# Nanobody variants against the YcfA protein of Bacillota

The target is the predicted RNA binding protein YcfA (dsRBD-like fold, HicA-like mRNA interferase family) from Bacillota.

Target sequence, possibly one domain of the protein: MAGVDKIVDKMKRQPNNISFPEAKKVLEKYGYEEKRSKGSHHIFKNPDTKDRMPLPRQSPLKPYLVRDVLKRIGEE

Starting nanobody (VHH), numbered sequentially along the chain: ELQLVESGGGLVQAGGSLTVSCAASGFISGIIAMGWSRQAPGKERELVAMINSFGTLNYADTVEGRFTISRDNAKNTLYLQMNSLKPEDTAMYYCVALLPRRPSRSGGLEKYWGQGTQVTVSG

Co-folded model of the target and the binder:
């Protein structure tokens, strides 16, 4: 799997071609922790802010979810 | 350089209300979330309320229903409206901003803090 910097670049260039593992790697690099999943959704939580991002285990992710990740890490 | 300046603290009677403000200046375009934490004497700092760039609000259980966080983007000012105040709300209230760690793409997020404003609730 590509490094986080390259995944962030890919998110910007190809928001329709981002997998769940790619988004997970980015969120974890920026301090989000995966909580116990329920059904099709995995919850990523920032322990410092209580921010929660539900992310469905699907590939590719819907582009709006990719943009949401970018916003949470200050890249949009 | 990001600067956060709180104001509006003071002495208020139990059951009363108070609004504290946080003016942000400098490198504000990098802020991805803002909020309030508080620290009472002899206790650890605790998150009170947070608002992210989507407008999503998060509150500590101890203040939910009584406190309201809001943001005036035109003035780059964050507010905390505190109602039904209790003596246990007495604390130094700190504005906090969350930004990506520098240099860009290093990963991680950092907290930036204001100087704090004292809120004292007499009962």
């Amino acid at each position: 799997m590509a490094g986080v910097d390259k995944i962030v670049d890919k998110m910007k260039r190809q928001p329709n071609n981002i997998s769940f593992p790619e988004a997970k790697k980015v969120l974890e690099k920026y301090g989000y922790e995966e909580k116990r999943s329920k059904g099709s959704h995995h919850i990523f939580k920032n322990p410092d802010t209580k921010d929660r991002m539900p992310l469905p285990r699907q590939s590719p992710l819907k582009p709006y979810l990719v943009r949401d990740v970018l916003k949470r890490i200050g890249e949009e | 350089e990001l600067q956060l300046v709180e104001s509006g603290g003071g002495l208020v009677q139990a059951g009363g209300s108070l609004t504290v403000s946080c003016a942000a200046s400098g490198f504000i375009s990098g802020i991805i979330a803002m909020g309030w934490s508080r620290q009472a004497p002899g206790k650890e700092r605790e998150l009170v309320a947070m608002i992210n760039s989507f407008g999503t609000l998060n509150y500590a259980d101890t203040v939910e229903g009584r406190f309201t966080i809001s943001r005036d983007n035109a003035k780059n000012t964050l507010y905390l409206q505190m109602n039904s105040l209790k003596p246990e709300d007495t604390a130094m209230y700190y504005c906090v901003a969350l930004l990506p760690r520098r240099p860009s793409r290093s990963g991680g997020l950092e907290k930036y803090w204001g100087q704090g404003t004292q809120v004292t609730v007499s009962g």

All structures and effects on binding described here are a model's predictions, plausible but unmeasured.

## p.Ser53Leu

In the nanobody's CDR2, p.Ser53Leu is predicted to leave the stability of the complex about the same. Leucine rests against target Lys71, as serine does. Elsewhere, binder Pro100 gains contact with target Ile73, while binder Leu109 leaves target Tyr30 and binder Lys111 loses its salt bridge to target Asp48. The starting design remains the running best.

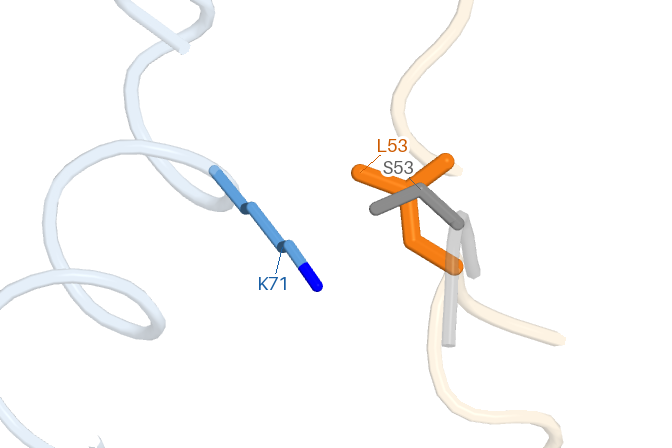
The site of p.Ser53Leu, with the old side chain in gray, the new one in orange and target Lys71 in blue. Each close-up shows one of several predicted models, with close polar atoms joined by dashes; the discussion ignores those that don't recur across predictions.

## p.Lys111Tyr

The CDR3 mutation p.Lys111Tyr is predicted to destabilize the complex greatly. Lysine lies against target Asp48 and forms a salt bridge with it, whereas the tyrosine variant cannot be placed reliably on the target. Losing the positive charge opposite the carboxylate is a likely cause, and lysine stays.

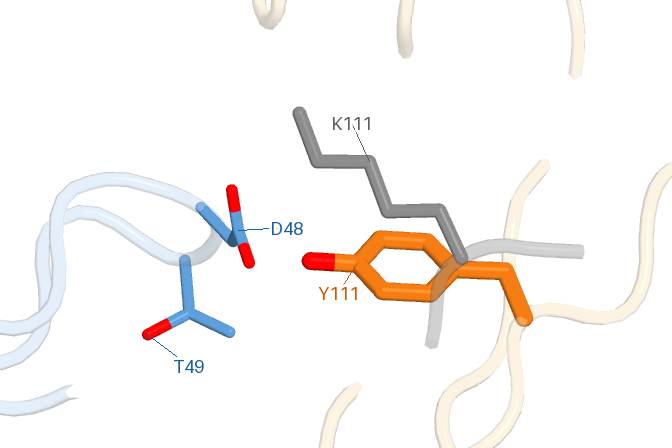
The p.Lys111Tyr mutation beside target Asp48 and Thr49.

## p.Ser104Thr

Also in CDR3, p.Ser104Thr has essentially no predicted effect on stability. Both side chains only graze target Glu75, so the added methyl group appears to find nothing useful to cover. The mutation is not retained.

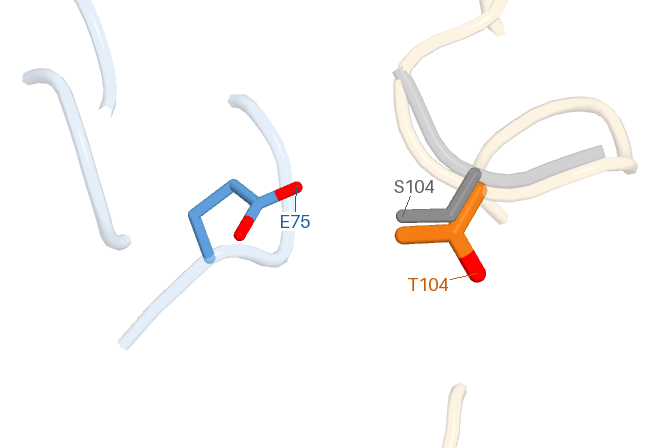
The site of p.Ser104Thr with target Glu75.

## p.Arg105Asn

With p.Arg105Asn in CDR3, the complex is predicted to be about as stable as the running best. Arginine forms salt bridges to target Asp5, Asp9 and Glu75, hydrogen bonds to the Asp5 backbone and touches Val8, but it also sits near the like charge of target Lys12. Asparagine still touches Asp5 and Val8, hydrogen bonds to Lys12 and makes a backbone hydrogen bond with Glu75.

Binder Ile32, Pro100 and Gly107 also gain contacts with target Ile73, Gly74 and Tyr30, respectively. These gains and the relief of repulsion may offset the lost salt bridges. The running best keeps arginine.

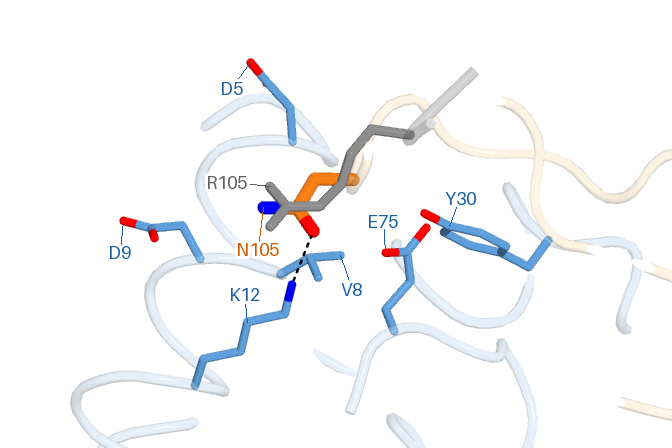
The p.Arg105Asn mutation among target Asp5, Val8, Asp9, Lys12, Tyr30 and Glu75.

## p.Ser104Asn

The CDR3 variant p.Ser104Asn is predicted to destabilize the complex and is set aside. It yields no dependable binding geometry, which serine's marginal contact with target Glu75 does little to explain. Since threonine is tolerated, the loop may prefer a small hydroxyl side chain here.

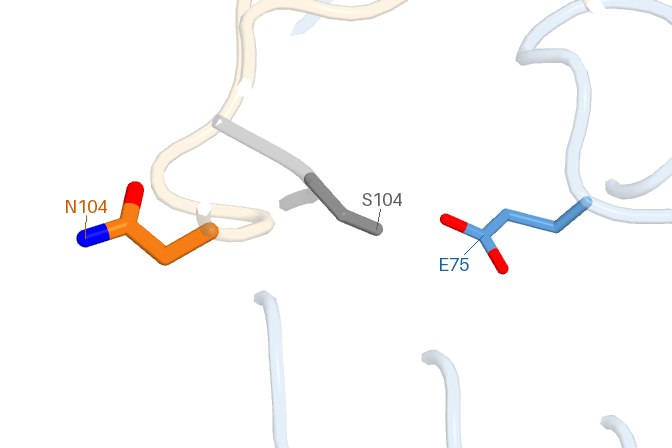
The site of p.Ser104Asn next to target Glu75.

## p.Arg105Tyr

Placing an aromatic ring in CDR3 through p.Arg105Tyr is predicted to destabilize the complex. Arginine's salt bridges to target Asp5, Asp9 and Glu75 are no longer possible, and no convincing arrangement emerges. Neutral asparagine is tolerated, so the rigid bulk of the ring is a likelier cause than loss of charge alone. The mutation is dropped.

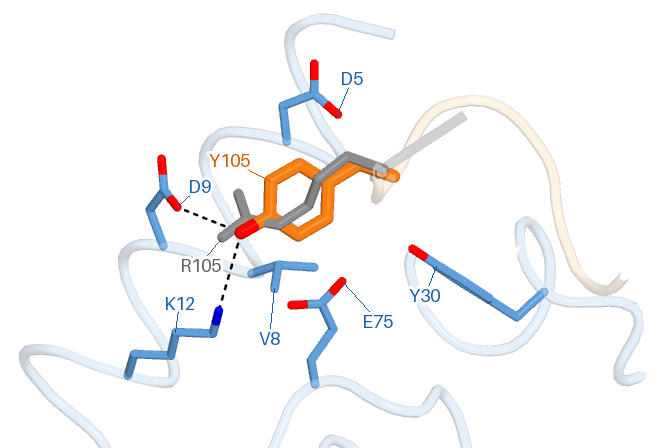
The p.Arg105Tyr mutation with target Asp5, Val8, Asp9, Lys12, Tyr30 and Glu75.

## p.Gly107Gln

Further along CDR3, p.Gly107Gln is predicted to make the complex less stable. Glycine only brushes target Lys29 and Tyr30, and with glutamine the nanobody's placement becomes uncertain. The loop may need glycine's backbone freedom, or may lack room for a side chain. Glycine is kept.

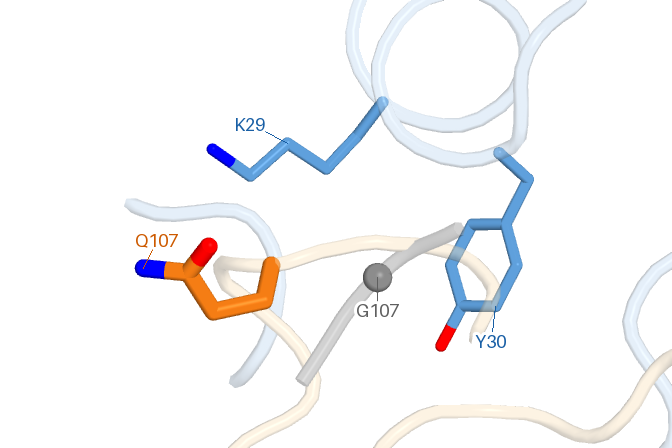
The site of p.Gly107Gln near target Lys29 and Tyr30.

## p.Leu109Pro

Destabilization is predicted for p.Leu109Pro, in the same loop. Leucine offers a nonpolar surface to target Tyr30, while the proline variant has no well-defined bound position. Proline shortens that surface, removes a backbone hydrogen bond donor and restricts the chain, any of which could disturb the fit. The running best is unchanged.

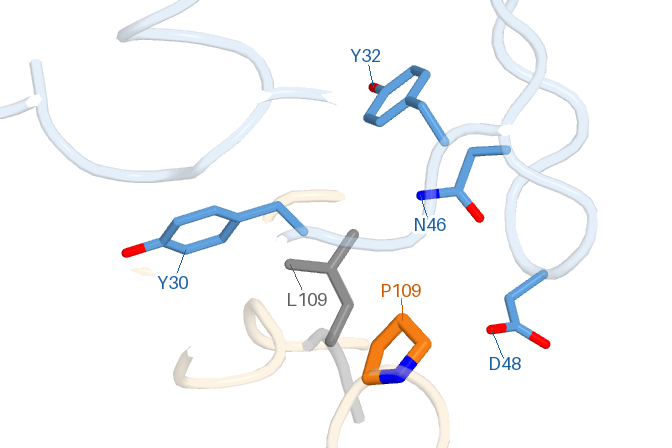
The p.Leu109Pro mutation with target Tyr30, Tyr32, Asn46 and Asp48.

## p.Phe54Asn

In CDR2, p.Phe54Asn is predicted to destabilize the complex. Phenylalanine lies against target Asp68, Lys71 and Arg72, whereas the asparagine variant gives no trustworthy model of the interface. The long side chains of lysine and arginine make good partners for an aromatic face, which a small amide probably cannot replace. Asparagine is not adopted.

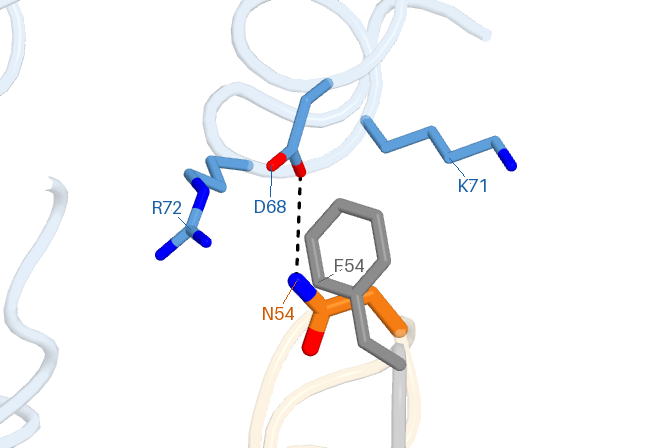
The site of p.Phe54Asn with target Asp68, Lys71 and Arg72.

## p.Asn52Gln

Lengthening a CDR2 amide with p.Asn52Gln is predicted to stabilize the complex. Asparagine hydrogen bonds to Asp51 on a target strand, and glutamine instead lies against that residue. Contacts of binder Phe54 with target Asp68 and binder Leu98 with target Thr49 disappear. The extra methylene may give a more comfortable fit, although these contacts do not clearly account for the gain. This variant becomes the running best.

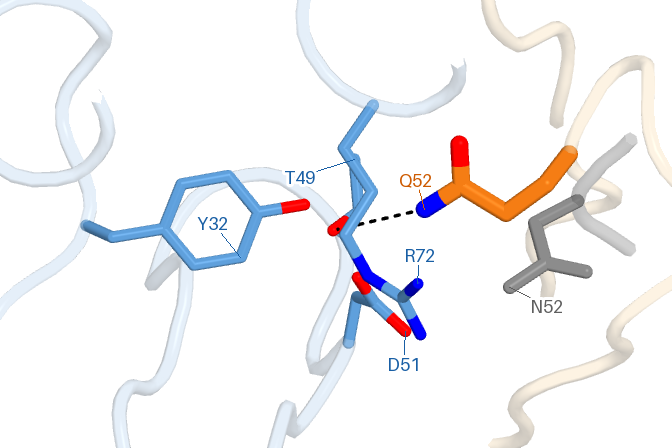
The p.Asn52Gln mutation among target Tyr32, Thr49, Asp51 and Arg72.

## p.Arg105Asp

On the Gln52 background, the CDR3 charge reversal p.Arg105Asp is predicted to destabilize the complex severely. A carboxylate replaces the group that pairs with target Asp5, Asp9 and Glu75, and no reliable bound structure results. Given that similarly sized asparagine is tolerated in the starting design, repulsion from this acidic patch is the probable reason. Arginine stays.

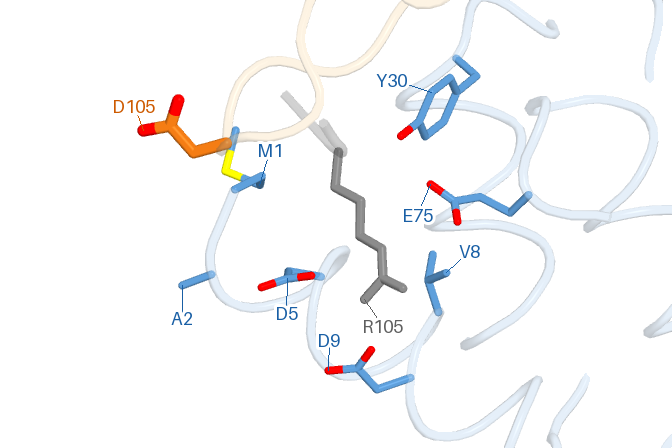
The p.Arg105Asp variant laid onto the earlier design's pose, with target residues including Asp5, Val8, Asp9 and Glu75.

## p.Phe54Trp

The CDR2 mutation p.Phe54Trp is predicted to stabilize the complex. Tryptophan preserves phenylalanine's contacts with target Lys71 and Arg72 and also reaches target Asp51. Binder Ala33 now meets target Thr49, binder Met50 meets target Lys50, and the nanobody's framework Leu47 trades target Thr49 for Asp48.

Together with the asparagine result, this suggests that the site rewards a broad aromatic surface spanning the target's helix and strand. Trp54 joins Gln52 in the running best.

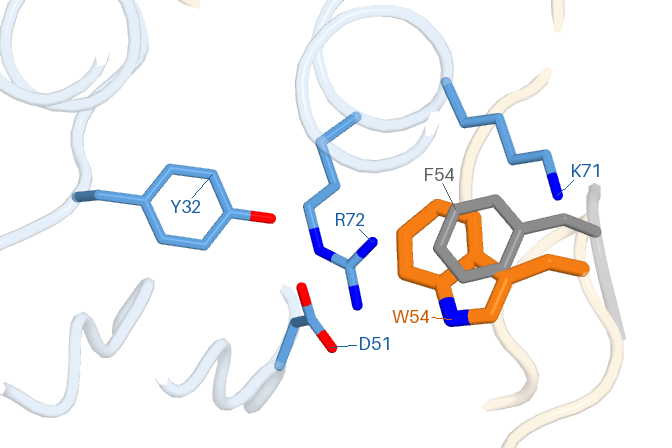
The site of p.Phe54Trp with target Tyr32, Asp51, Lys71 and Arg72.

## p.Leu98Val

Near the start of CDR3, p.Leu98Val is predicted to make the complex more stable. In the running best, leucine touches target Asp48 and Thr49, whereas valine touches only Thr49. Target Tyr30 gains a backbone hydrogen bond with binder Gly107 and regains contact with binder Leu109, while binder Arg105 loses its salt bridge to target Asp9. The shorter side chain may let the loop settle against Tyr30. Val98 is carried forward with Gln52 and Trp54.

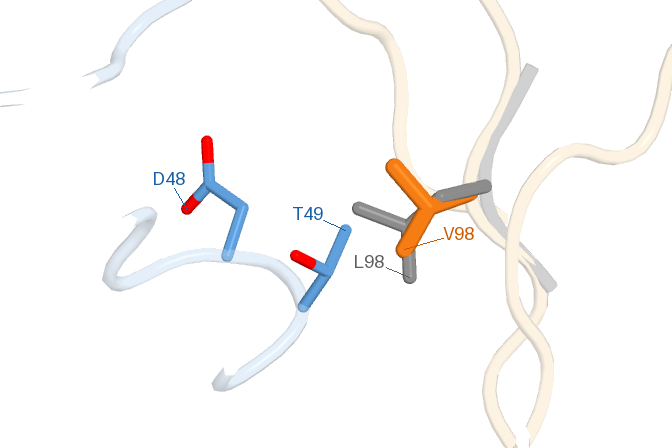
The p.Leu98Val mutation beside target Asp48 and Thr49.

## p.Ile32Trp

In CDR1, p.Ile32Trp is predicted to destabilize the complex strongly. Isoleucine only skims target Lys71, Arg72 and Gly74, while tryptophan presses against target Tyr30 and Ile73. Tyr30 loses its backbone hydrogen bonds with binder Arg105 and Gly107 and its contact with binder Leu109, although Arg105 recovers the salt bridge to target Asp9. The indole seems to win its contacts by displacing CDR3, and it is not kept.

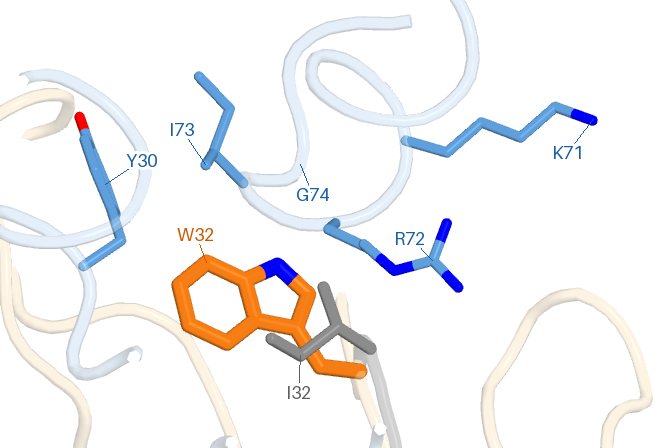
The site of p.Ile32Trp with target Tyr30, Lys71, Arg72, Ile73 and Gly74.

## p.Lys111Tyr with Gln52, Trp54 and Val98

Introduced into CDR3 of the current running best, p.Lys111Tyr is predicted to destabilize the complex. Tyrosine stays against target Asp48 but replaces the salt bridge with a hydrogen bond. The contact changes at binder Ala33, Leu47 and Met50 that accompany Trp54 are reversed, and binder Pro100 meets target Ile73. A penalty in both backgrounds suggests that a neutral hydroxyl is a poor substitute for the charge, and lysine remains.

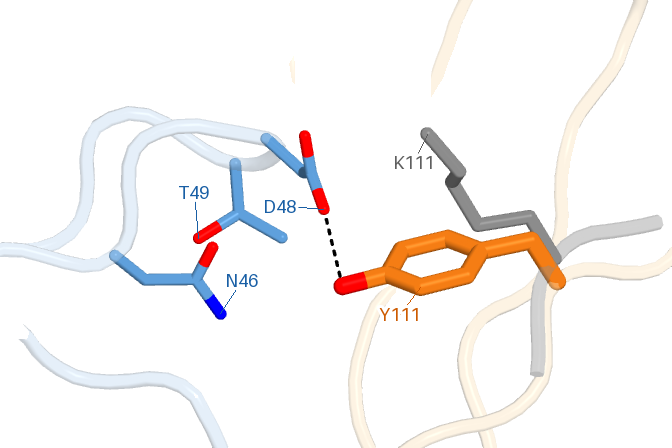
The p.Lys111Tyr mutation with target Asn46, Asp48 and Thr49.

## p.Ser106Val

Predicted stability hardly changes with p.Ser106Val in CDR3. Serine and valine both lie at the fringe of target Lys29 and Tyr30, apparently too far out for added nonpolar surface to matter. The running best keeps serine.

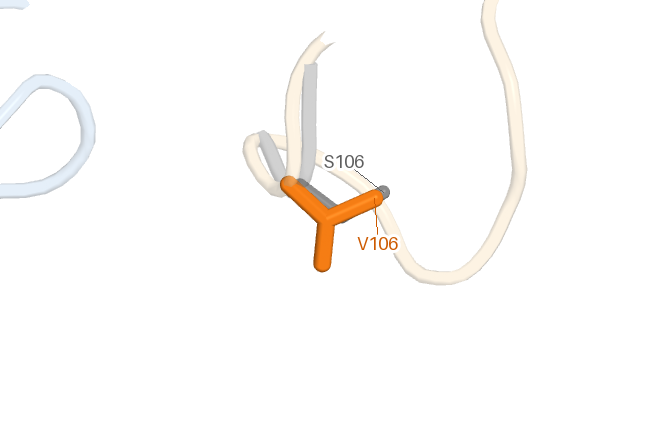
The site of p.Ser106Val, with no target residue close enough to be drawn.

## p.Ile32Asp

Adding a charge to CDR1 through p.Ile32Asp is predicted to destabilize the complex greatly. Isoleucine's light touch on target Lys71, Arg72 and Gly74 gives way to no persistent contact, and the nanobody shifts. Binder Pro103 moves against target Lys29 and Tyr30, while binder Arg105 loses its hold on target Asp5 and Val8. Isoleucine may help position the loops in a way that a water-seeking carboxylate cannot. The variant is set aside.

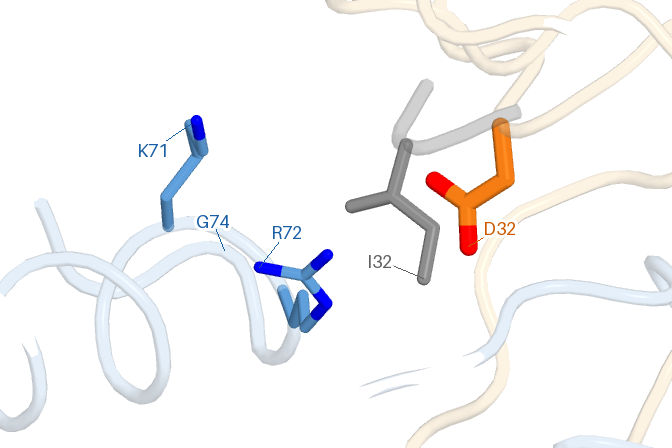
The p.Ile32Asp mutation near target Lys71, Arg72 and Gly74.

## p.Ile32Tyr

For p.Ile32Tyr, at the same CDR1 position, a large destabilization is predicted. Of isoleucine's faint contacts, tyrosine retains only the one with target Arg72. As with tryptophan, binder Arg105 regains its salt bridge to target Asp9, but both it and binder Gly107 lose their backbone hydrogen bonds with target Tyr30. The three substitutions together suggest that a moderately sized aliphatic residue here supports the placement of CDR3. Isoleucine is retained.

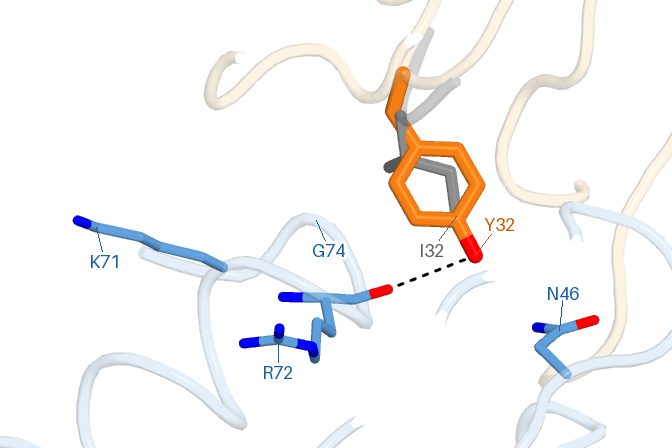
The site of p.Ile32Tyr with target Asn46, Lys71, Arg72 and Gly74.

## The design carrying p.Asn52Gln, p.Phe54Trp and p.Leu98Val

The best design of the series combines these three mutations. It is predicted to form a far more stable complex than the starting nanobody, and its interface is modelled with confidence.

Final sequence: ELQLVESGGGLVQAGGSLTVSCAASGFISGIIAMGWSRQAPGKERELVAMIQSWGTLNYADTVEGRFTISRDNAKNTLYLQMNSLKPEDTAMYYCVAVLPRRPSRSGGLEKYWGQGTQVTVSG

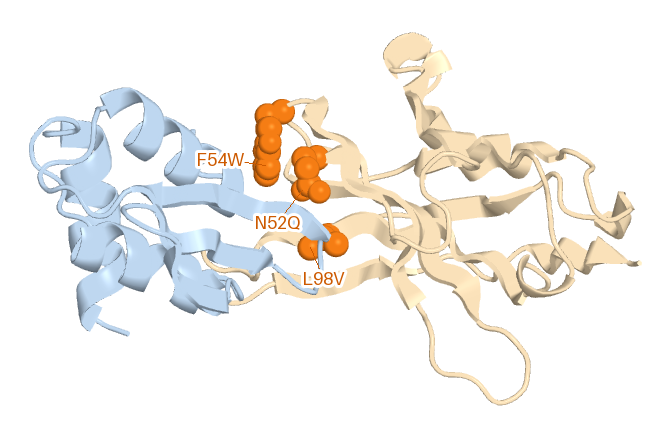
The whole final complex, with the target in pale blue, the nanobody in pale orange and the side chains that differ from the start as orange spheres.

## What the predictions favor against YcfA

In the binder's CDR2, the predictions favor a large aromatic side chain at position 54, where tryptophan covers target Asp51, Lys71 and Arg72. They prefer glutamine to asparagine at position 52, where in the final design it touches target Asp51 and hydrogen bonds to the backbone of target Thr49. Binder Ala33, Leu47, Met50 and Asn58 also line the target segment from Asp48 to Lys50, but their preferences are untested. Facing the same segment, CDR3 does better with valine than leucine at position 98, and with a positive charge at position 111 opposite target Asp48.

Binder Gly107, Gly108 and Leu109 meet the target helix at Lys29 and Tyr30, largely through backbone hydrogen bonds that seem to depend on loop shape. Binder position 105 faces a mostly acidic patch and accepts arginine or asparagine. Leucine at binder position 53, threonine at 104 and valine at 106 are tolerated without clear benefit.

The predictions disfavor aspartate or tyrosine at binder position 105, asparagine at 54 or 104, glutamine at 107, proline at 109 and tyrosine at 111. They also strongly favor isoleucine over aromatic or acidic replacements at position 32, even though it scarcely reaches the target.